User: The target is the RGS domain of bovine G protein-coupled receptor kinase 3: TFDKIFNQRIGFLLFKDFCLNEINEAVPQVKFYEEIKEYEKLENEEDRLCRSRQIYDTYIMKELLSCSHPFSKQAVEHVQSHLSKKQVTSTLFQPYIEEICESLRGSIFQKFMESDKFTRFC

The starting binder is a nanobody: ELQLVESGGGLVQAGGSLTVSCAASGFTFSSYDMHWSRQAPGKERELVATIYSDGNTYYADTVKGRFTISRDNAKNTLYLQMNSLKPEDTAMYYCARIGEDDPLKLYWGQGTQVTVSG

The predicted pose of the binder on its target:
């Protein structure tokens, strides 16, 4: 059910609004997810190289330097390795997409399902 | 083995300028991206600026347009030129490198204190 709702435009927008406005905790992985999805739409390799470095520094490097990056070593190594070789395909951040979705399937999504937004959507 | 030693910190008045530097040893400096981070009292460390091994740069929004990161690979030295300093820039400034074999491992220097008085 998470995948069905999250992959629908309206479902995702309601989930995003819930995360930004209705819960008392930060959910920074939603913004990170959105930035990756916009990156995946880039067709120009030069734009992908520029944007991937921005995403890496903002969402990966920042958290590494504060010892607060809640993602696997394998996800970091994948992105770092490909960036170092300038291999910036549209799927560069796929390991992060997988880990973000896994983190959101838990208690955050359960809280969303208990919300008025989810009840109206269904 | 791996050493990062920051220097050049001090007391400066708001609106002033200061350059801090970081001497690196124990690794091939030119092959690594290098970072400046800072930590204000009671706050978490935050990324300030990055310079990639190819010379490209990135800056946090809070310092963009005021700070310039640079490197001299012949001297194994990283620099941060700080202009238009504000009291909010008061922090311990750290030079950093991310581990090659474990990107969750960080190497830091001892830091250099920058204090901006109003």
């Amino acid at each position: 059910t998470f995948d069905k709702i999250f992959n629908q435009r309206i479902g995702f927008l309601l989930f995003k609004d819930f995360c930004l406005n209705e819960i008392n905790e930060a959910v920074p992985q939603v913004k990170f997810y959105e930035e990756i999805k916009e990156y995946e739409k880039l067709e120009n390799e030069e734009d992908r190289l520029c944007r991937s470095r921005q995403i890496y520094d903002t969402y990966i490097m920042k958290e590494l330097l504060s010892c607060s990056h809640p993602f696997s070593k394998q996800a970091v190594e994948h992105v770092q390795s490909h960036l170092s070789k300038k291999q910036v395909t549209s799927t560069l951040f796929q390991p992060y997409i997988e880990e973000i979705c896994e983190s959101l399937r838990g208690s955050i999504f359960q809280k969303f399902m208990e919300s008025d937004k989810f009840t109206r959507f269904c | 083995e791996l050493q990062l030693v920051e220097s050049g910190g001090g007391l400066v008045q708001a609106g002033g300028s200061l350059t801090v530097s970081c001497a690196a040893s124990g690794f091939t400096f030119s092959s690594y991206d290098m970072h400046w981070s800072r930590q204000a009292p009671g706050k978490e460390r935050e990324l300030v600026a990055t310079i990639y091994s190819d010379g490209n740069t990135y800056y946090a929004d809070t310092v963009k347009g005021r700070f310039t990161i640079s490197r001299d690979n012949a001297k194994n030295t990283l620099y941060l030129q700080m202009n238009s300093l504000k009291p909010e820039d008061t922090a311990m400034y750290y030079c950093a490198r991310i581990g090659e074999d474990d990107p969750l491992k960080l190497y830091w220097g001892q830091g250099t204190q920058v204090t901006v008085s109003g």

Where do they meet?

Reply: At a largely helical site, where the target's hydrophobic M61, L64 and L65 accompany charged residues such as R53, D57 and K73. The binder approaches mainly with CDR2, CDR3 and its framework. Numbering is sequential along each chain, with no antibody scheme. All structures and binding effects here are computed, not measured.

User: What's the predicted binding outcome of the binder mutations Y52L/D54T?

Reply: A large reduction. In CDR2, Y52 rests against target R53 and hydrogen-bonds to target D57, while D54 forms a salt bridge with that arginine. The candidate cannot be placed reliably, plausibly because both the phenol and the charge are gone.

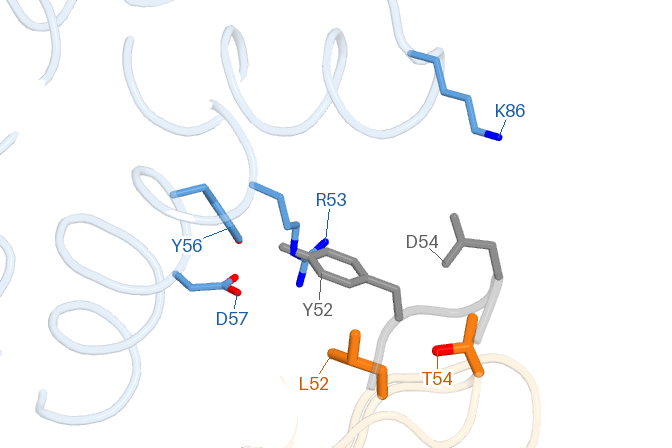
Y52L/D54T, with old side chains gray, new ones orange, and target R53, Y56, D57 and K86 blue. Only one of the repeated predictions is pictured each time, with dashes for its possible hydrogen bonds; the text goes by what most predictions agree on, which may be fewer bonds.

User: In which direction does D54T/P103V push binding?

Reply: Sharply downward, in the prediction. It removes the acid that pairs with target R53 and the CDR3 proline lying against target K73, V76 and E77. No dependable pose emerges, and either mutation could be responsible.

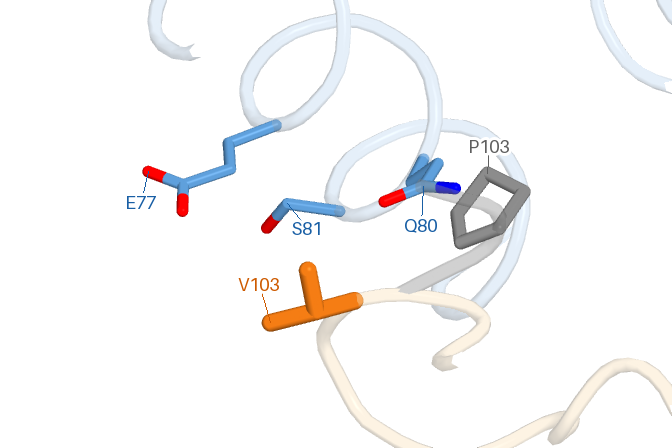
P103V near target E77, Q80 and S81, with the old binder overlaid on the new pose.

User: Is Y58F/E100D enhancing, neutral or detrimental for predicted affinity?

Reply: Enhancing, so this becomes the current lead. In CDR2, F58 keeps the tyrosine's contact with target D57 and adds Q54, while CDR3 position 100 has no lasting contact either way. Binder T50 gains a hydrogen bond to target D57, and binder D54 a salt bridge to target K86, though some packing elsewhere is lost. Neither mutation can take sole credit.

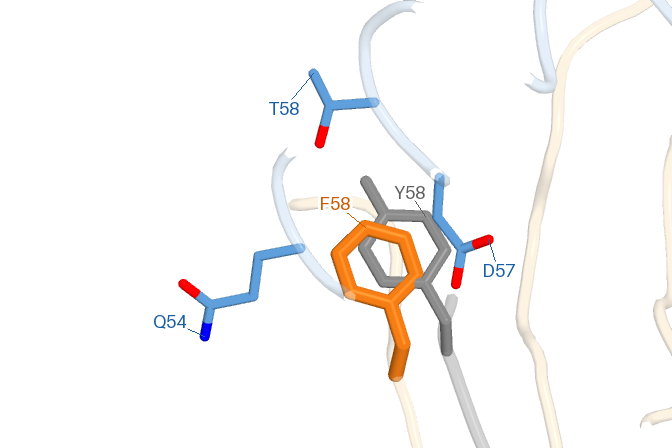
Y58F beside target Q54, D57 and T58.

User: Is the modelled effect of Y32V/N56I on affinity positive, negative or null?

Reply: Null, so the current lead stands. CDR1 position 32 makes no consistent contact, and CDR2 position 56 only grazes target R53, before and after. Both appear peripheral.

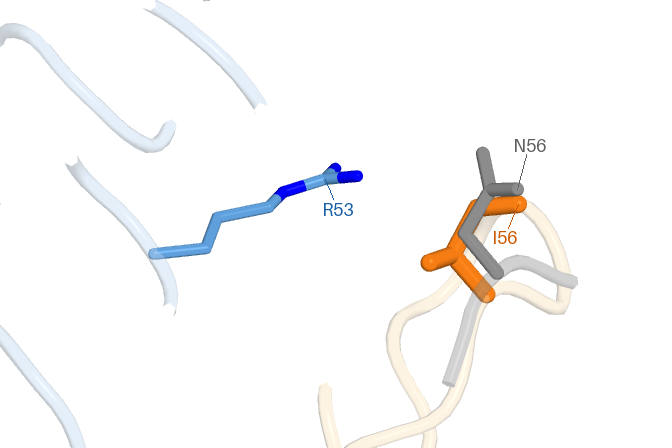
N56I beside target R53.

User: What's the expected binding outcome of G99E?

Reply: A reduction. Neither residue at this CDR3 position steadily touches the target, yet binder D102 loses its salt bridge to target K73, and binder T50 its hydrogen bond to target D57. A larger, charged residue may disturb the loop indirectly.

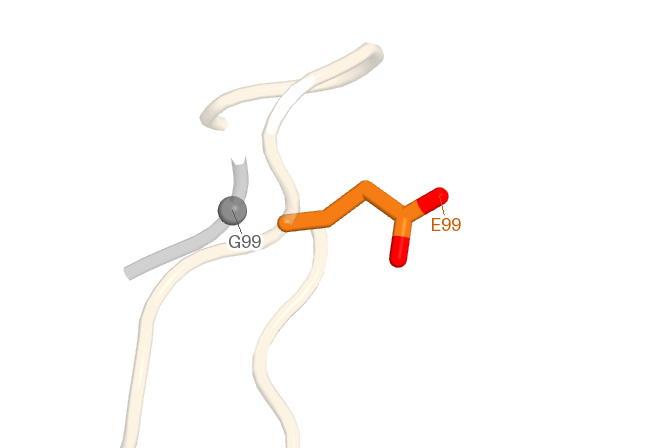
G99E, with no target residue close enough to draw.

User: Which way does F58R/D102Q push predicted binding?

Reply: Downward. Binder R58 pairs with target D57 but brings positive charge close to target R53. In CDR3, Q102 gives up the salt bridge to target K73 and merely brushes that region. The pose shifts too, and repulsion or the lost bridge may outweigh the new pairing.

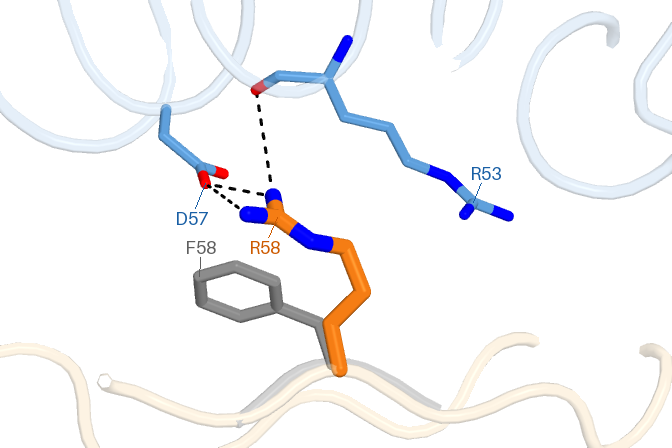
F58R near target R53 and D57, with the old binder overlaid on the new pose.

User: How would you classify the effect of I98V/G99S on affinity?

Reply: Neutral, as modelled, and it isn't kept. In CDR3, I98 lies against target M61 and Q80, which the shorter valine hardly reaches. Binder S99, like glycine, finds no stable partner. The thinner packing seems tolerated.

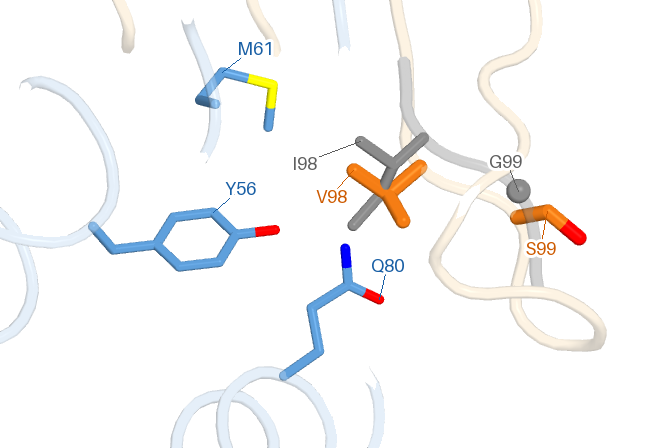
I98V/G99S with target Y56, M61 and Q80.

User: Is the predicted effect of I98L/L104Y positive, negative or null?

Reply: Positive, making this the current lead. Binder L98 retains target M61 and trades Q80 for Y56. Also in CDR3, Y104 preserves leucine's packing against target L64, H69, K73 and V76, and adds hydrogen bonds to the backbone of F71 and K73. A hydroxyl-bearing ring can offer both kinds of contact, but this candidate doesn't separate the two mutations.

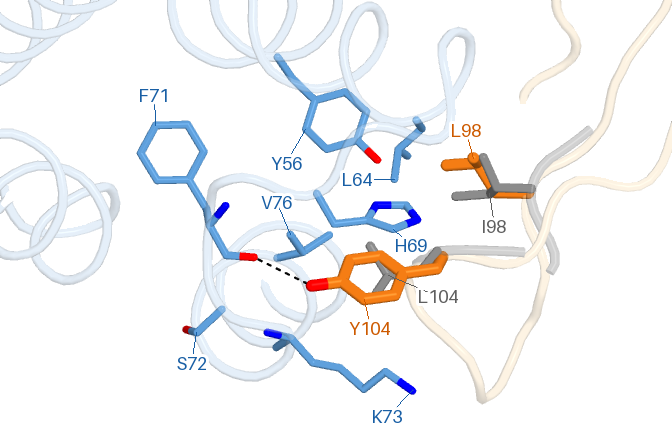
I98L/L104Y among target Y56, L64, H69, F71, K73 and V76.

User: What's the computed binding outcome of T50R/Y52E?

Reply: A large reduction. Both original CDR2 residues hydrogen-bond to target D57. Now binder R50 forms a salt bridge with it, and binder E52 another with target R53, but framework contacts with target M61 and L65 are lost. Complementary charges apparently cannot make up for the altered fit.

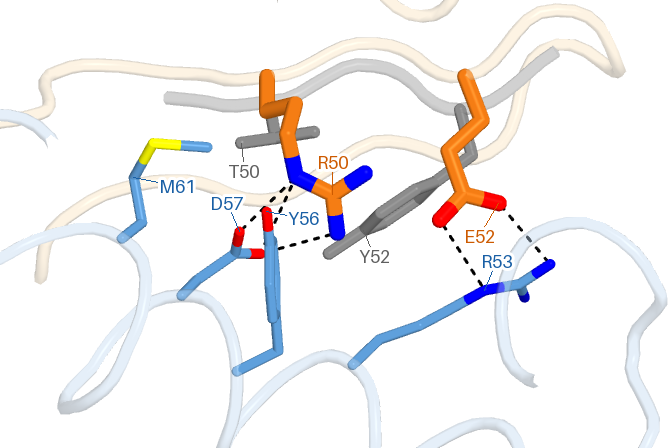
T50R/Y52E with target R53, Y56, D57 and M61.

User: In which direction does H35E/D54Y push binding?

Reply: Steeply downward, by prediction. H35 in CDR1 touches target M61, and binder D54 bridges target R53 and K86. Placing an acid by methionine while removing one from two basic partners looks unfavorable, though the new pose is too uncertain to confirm that.

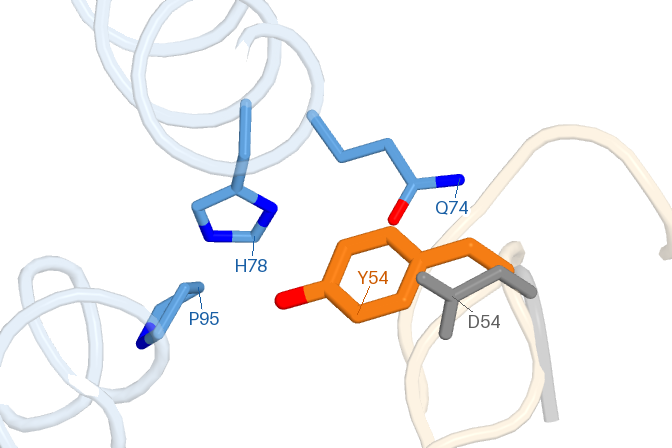
D54Y near target Q74, H78 and P95, with the old binder overlaid on the new pose.

User: Classify T50N/D101K for modelled affinity: enhancing, neutral or detrimental?

Reply: Neutral, leaving the current lead unchanged. Binder N50 preserves threonine's hydrogen bond to target D57. In CDR3, D101 only skims target E77 and K101 has no steady partner, which may explain why reversing the charge achieves little.

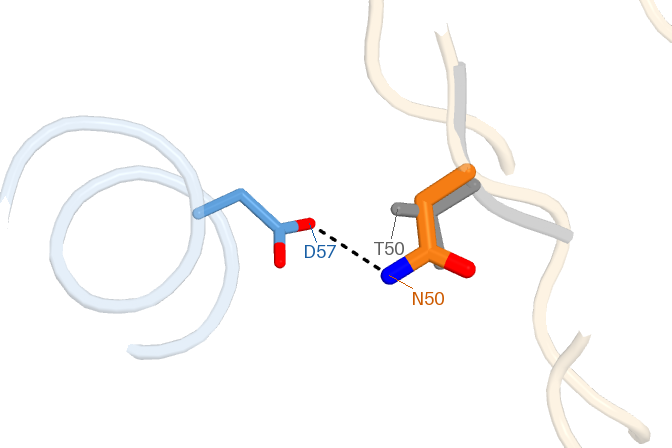
T50N beside target D57.

User: Is the effect of D54Q on predicted affinity positive, negative or null?

Reply: Strongly negative. Glutamine loses the salt bridges to target R53 and K86 and settles on nothing else. This mutation stands alone, so it points to a need for the short, charged aspartate, consistent with the threonine and tyrosine candidates.

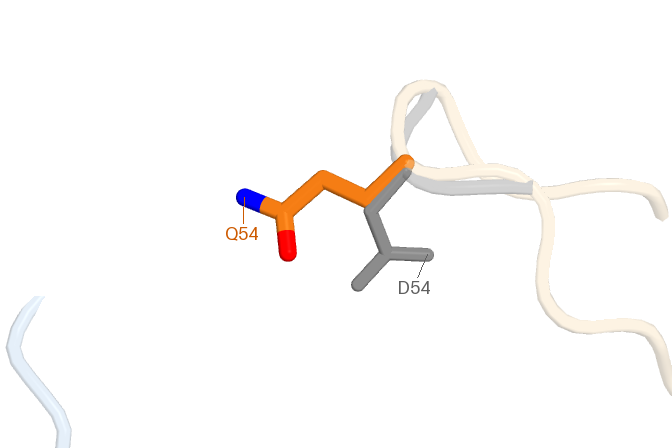
D54Q, with the old binder overlaid on the new pose and no target residue close enough to draw.

User: What's the expected binding outcome of Y52L/L98I?

Reply: A large reduction, with no trustworthy pose. Binder L98 contacts target Y56 and M61, but isoleucine serves there in earlier leads. Suspicion therefore falls more on losing binder Y52, since leucine cannot hydrogen-bond to target D57 or lay a ring against target R53.

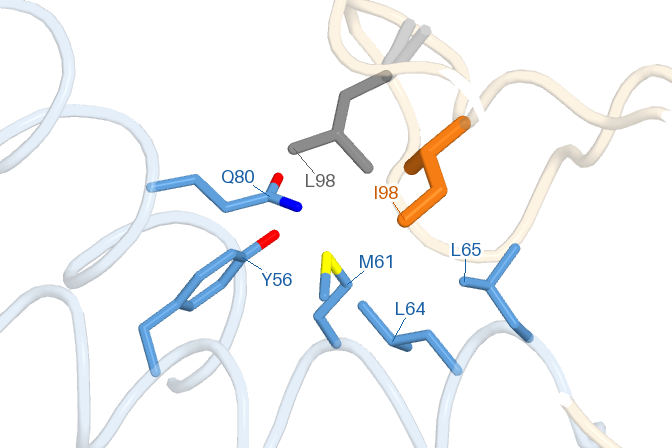
L98I among target Y56, M61, L64, L65 and Q80.

User: Which way does F58N push modelled binding?

Reply: Upward, and it becomes the current lead. Binder N58 still touches target Q54 and now hydrogen-bonds to target D57, where phenylalanine only packed. A small neutral donor probably suits this acid without bringing arginine's charge near target R53.

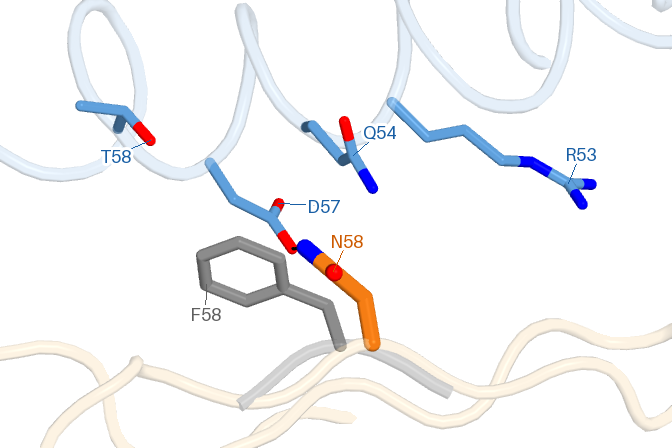
F58N with target R53, Q54, D57 and T58.

User: Is H35V/D102Q enhancing, neutral or detrimental?

Reply: Detrimental to predicted affinity. Binder V35 scarcely reaches target M61, which histidine rests against, and binder Q102 again forfeits the salt bridge to target K73. Both candidates containing D102Q decline, suggesting that the bridge matters, although neither isolates it.

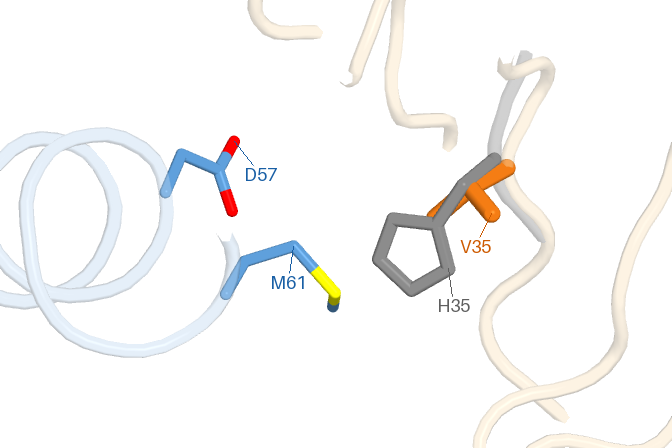
H35V near target D57 and M61.

User: Is the computed effect of P103Y on affinity positive, negative or null?

Reply: Strongly negative. Binder P103 nestles against target K73, V76 and E77, and its backbone hydrogen-bonds to target Q80. With tyrosine, no convincing arrangement appears. The ring may be too bulky, or the loop may need proline's rigidity.

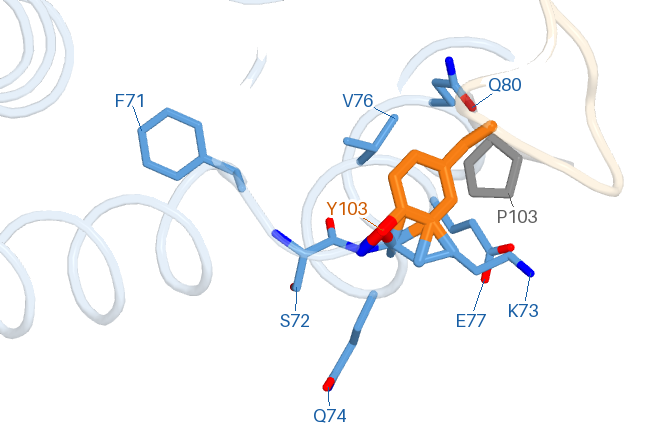
P103Y among target K73, V76, E77 and Q80.

User: What's the predicted binding outcome of Y104L?

Reply: No meaningful shift, so tyrosine stays. Leucine loses the hydrogen bonds to the target backbone at F71 and K73 but still covers H69, K73 and V76, and touches L64. Those bonds seem dispensable, which cautions against crediting them for the I98L/L104Y gain.

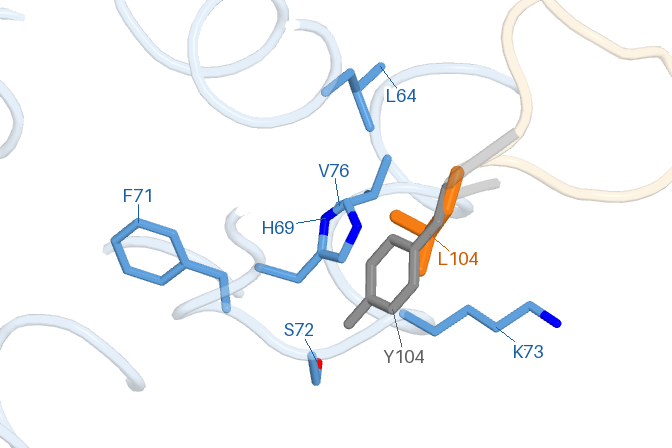
Y104L with target L64, H69, F71, K73 and V76.

User: In which direction does Y52W/Y104T push expected binding?

Reply: Downward. Binder W52 lies against target R53 and D57 without tyrosine's hydrogen bond. The small binder T104 touches target L64 and H69 but gives up K73 and V76. Either loss could contribute.

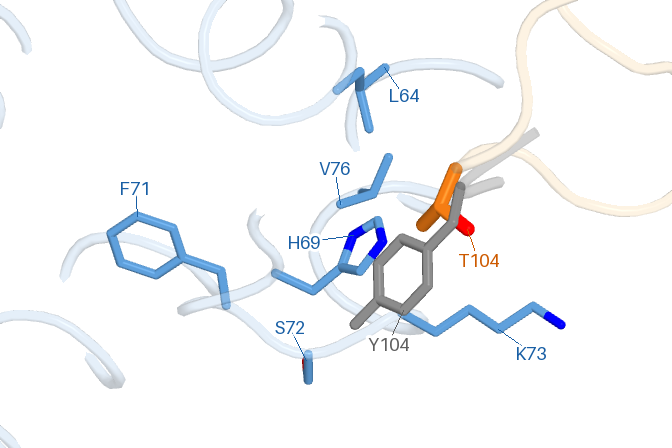
Y104T with target L64, H69, F71, K73 and V76.

User: Which design comes out best overall?

Reply: The one carrying Y58N/I98L/E100D/L104Y relative to the start. It is predicted to bind far better, with a confidently modelled interface.

Its sequence is: ELQLVESGGGLVQAGGSLTVSCAASGFTFSSYDMHWSRQAPGKERELVATIYSDGNTNYADTVKGRFTISRDNAKNTLYLQMNSLKPEDTAMYYCARLGDDDPYKLYWGQGTQVTVSG

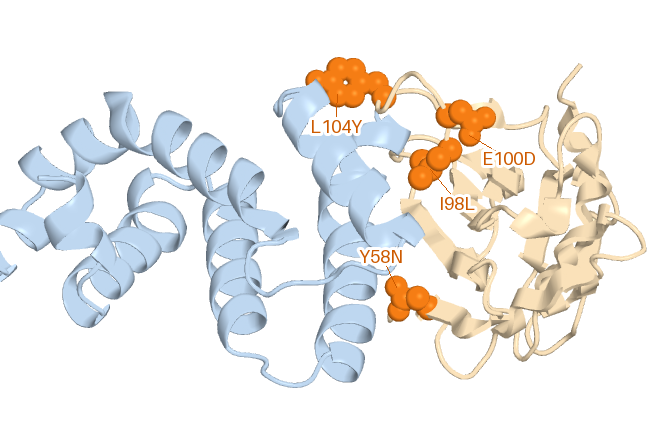
The final complex, with the target pale blue, the binder pale orange and side chains differing from the start as orange spheres.

User: What does this target want from a binder?

Reply: The predictions favor a precise polar fit in CDR2: aspartate at 54 for target R53 and K86, tyrosine at 52 for target R53 and D57, and small neutral hydrogen-bond donors at 50 and 58, also facing target D57.

In CDR3 they favor proline at 103, probably an acid at 102 for target K73, and a sizeable side chain at 104, tyrosine or leucine, against target H69, K73 and V76. The target's hydrophobic M61, L64 and L65 are covered by binder L98, L106 and H35, together with framework S37, R45, L47 and W108.

The clearest things to avoid are replacing binder D54 or P103. The predictions also discourage glutamate at binder position 99 and, on evidence from paired mutations, replacing Y52 or H35, shrinking residue 104 to threonine, or putting arginine at 50 or 58, even where it forms a new salt bridge.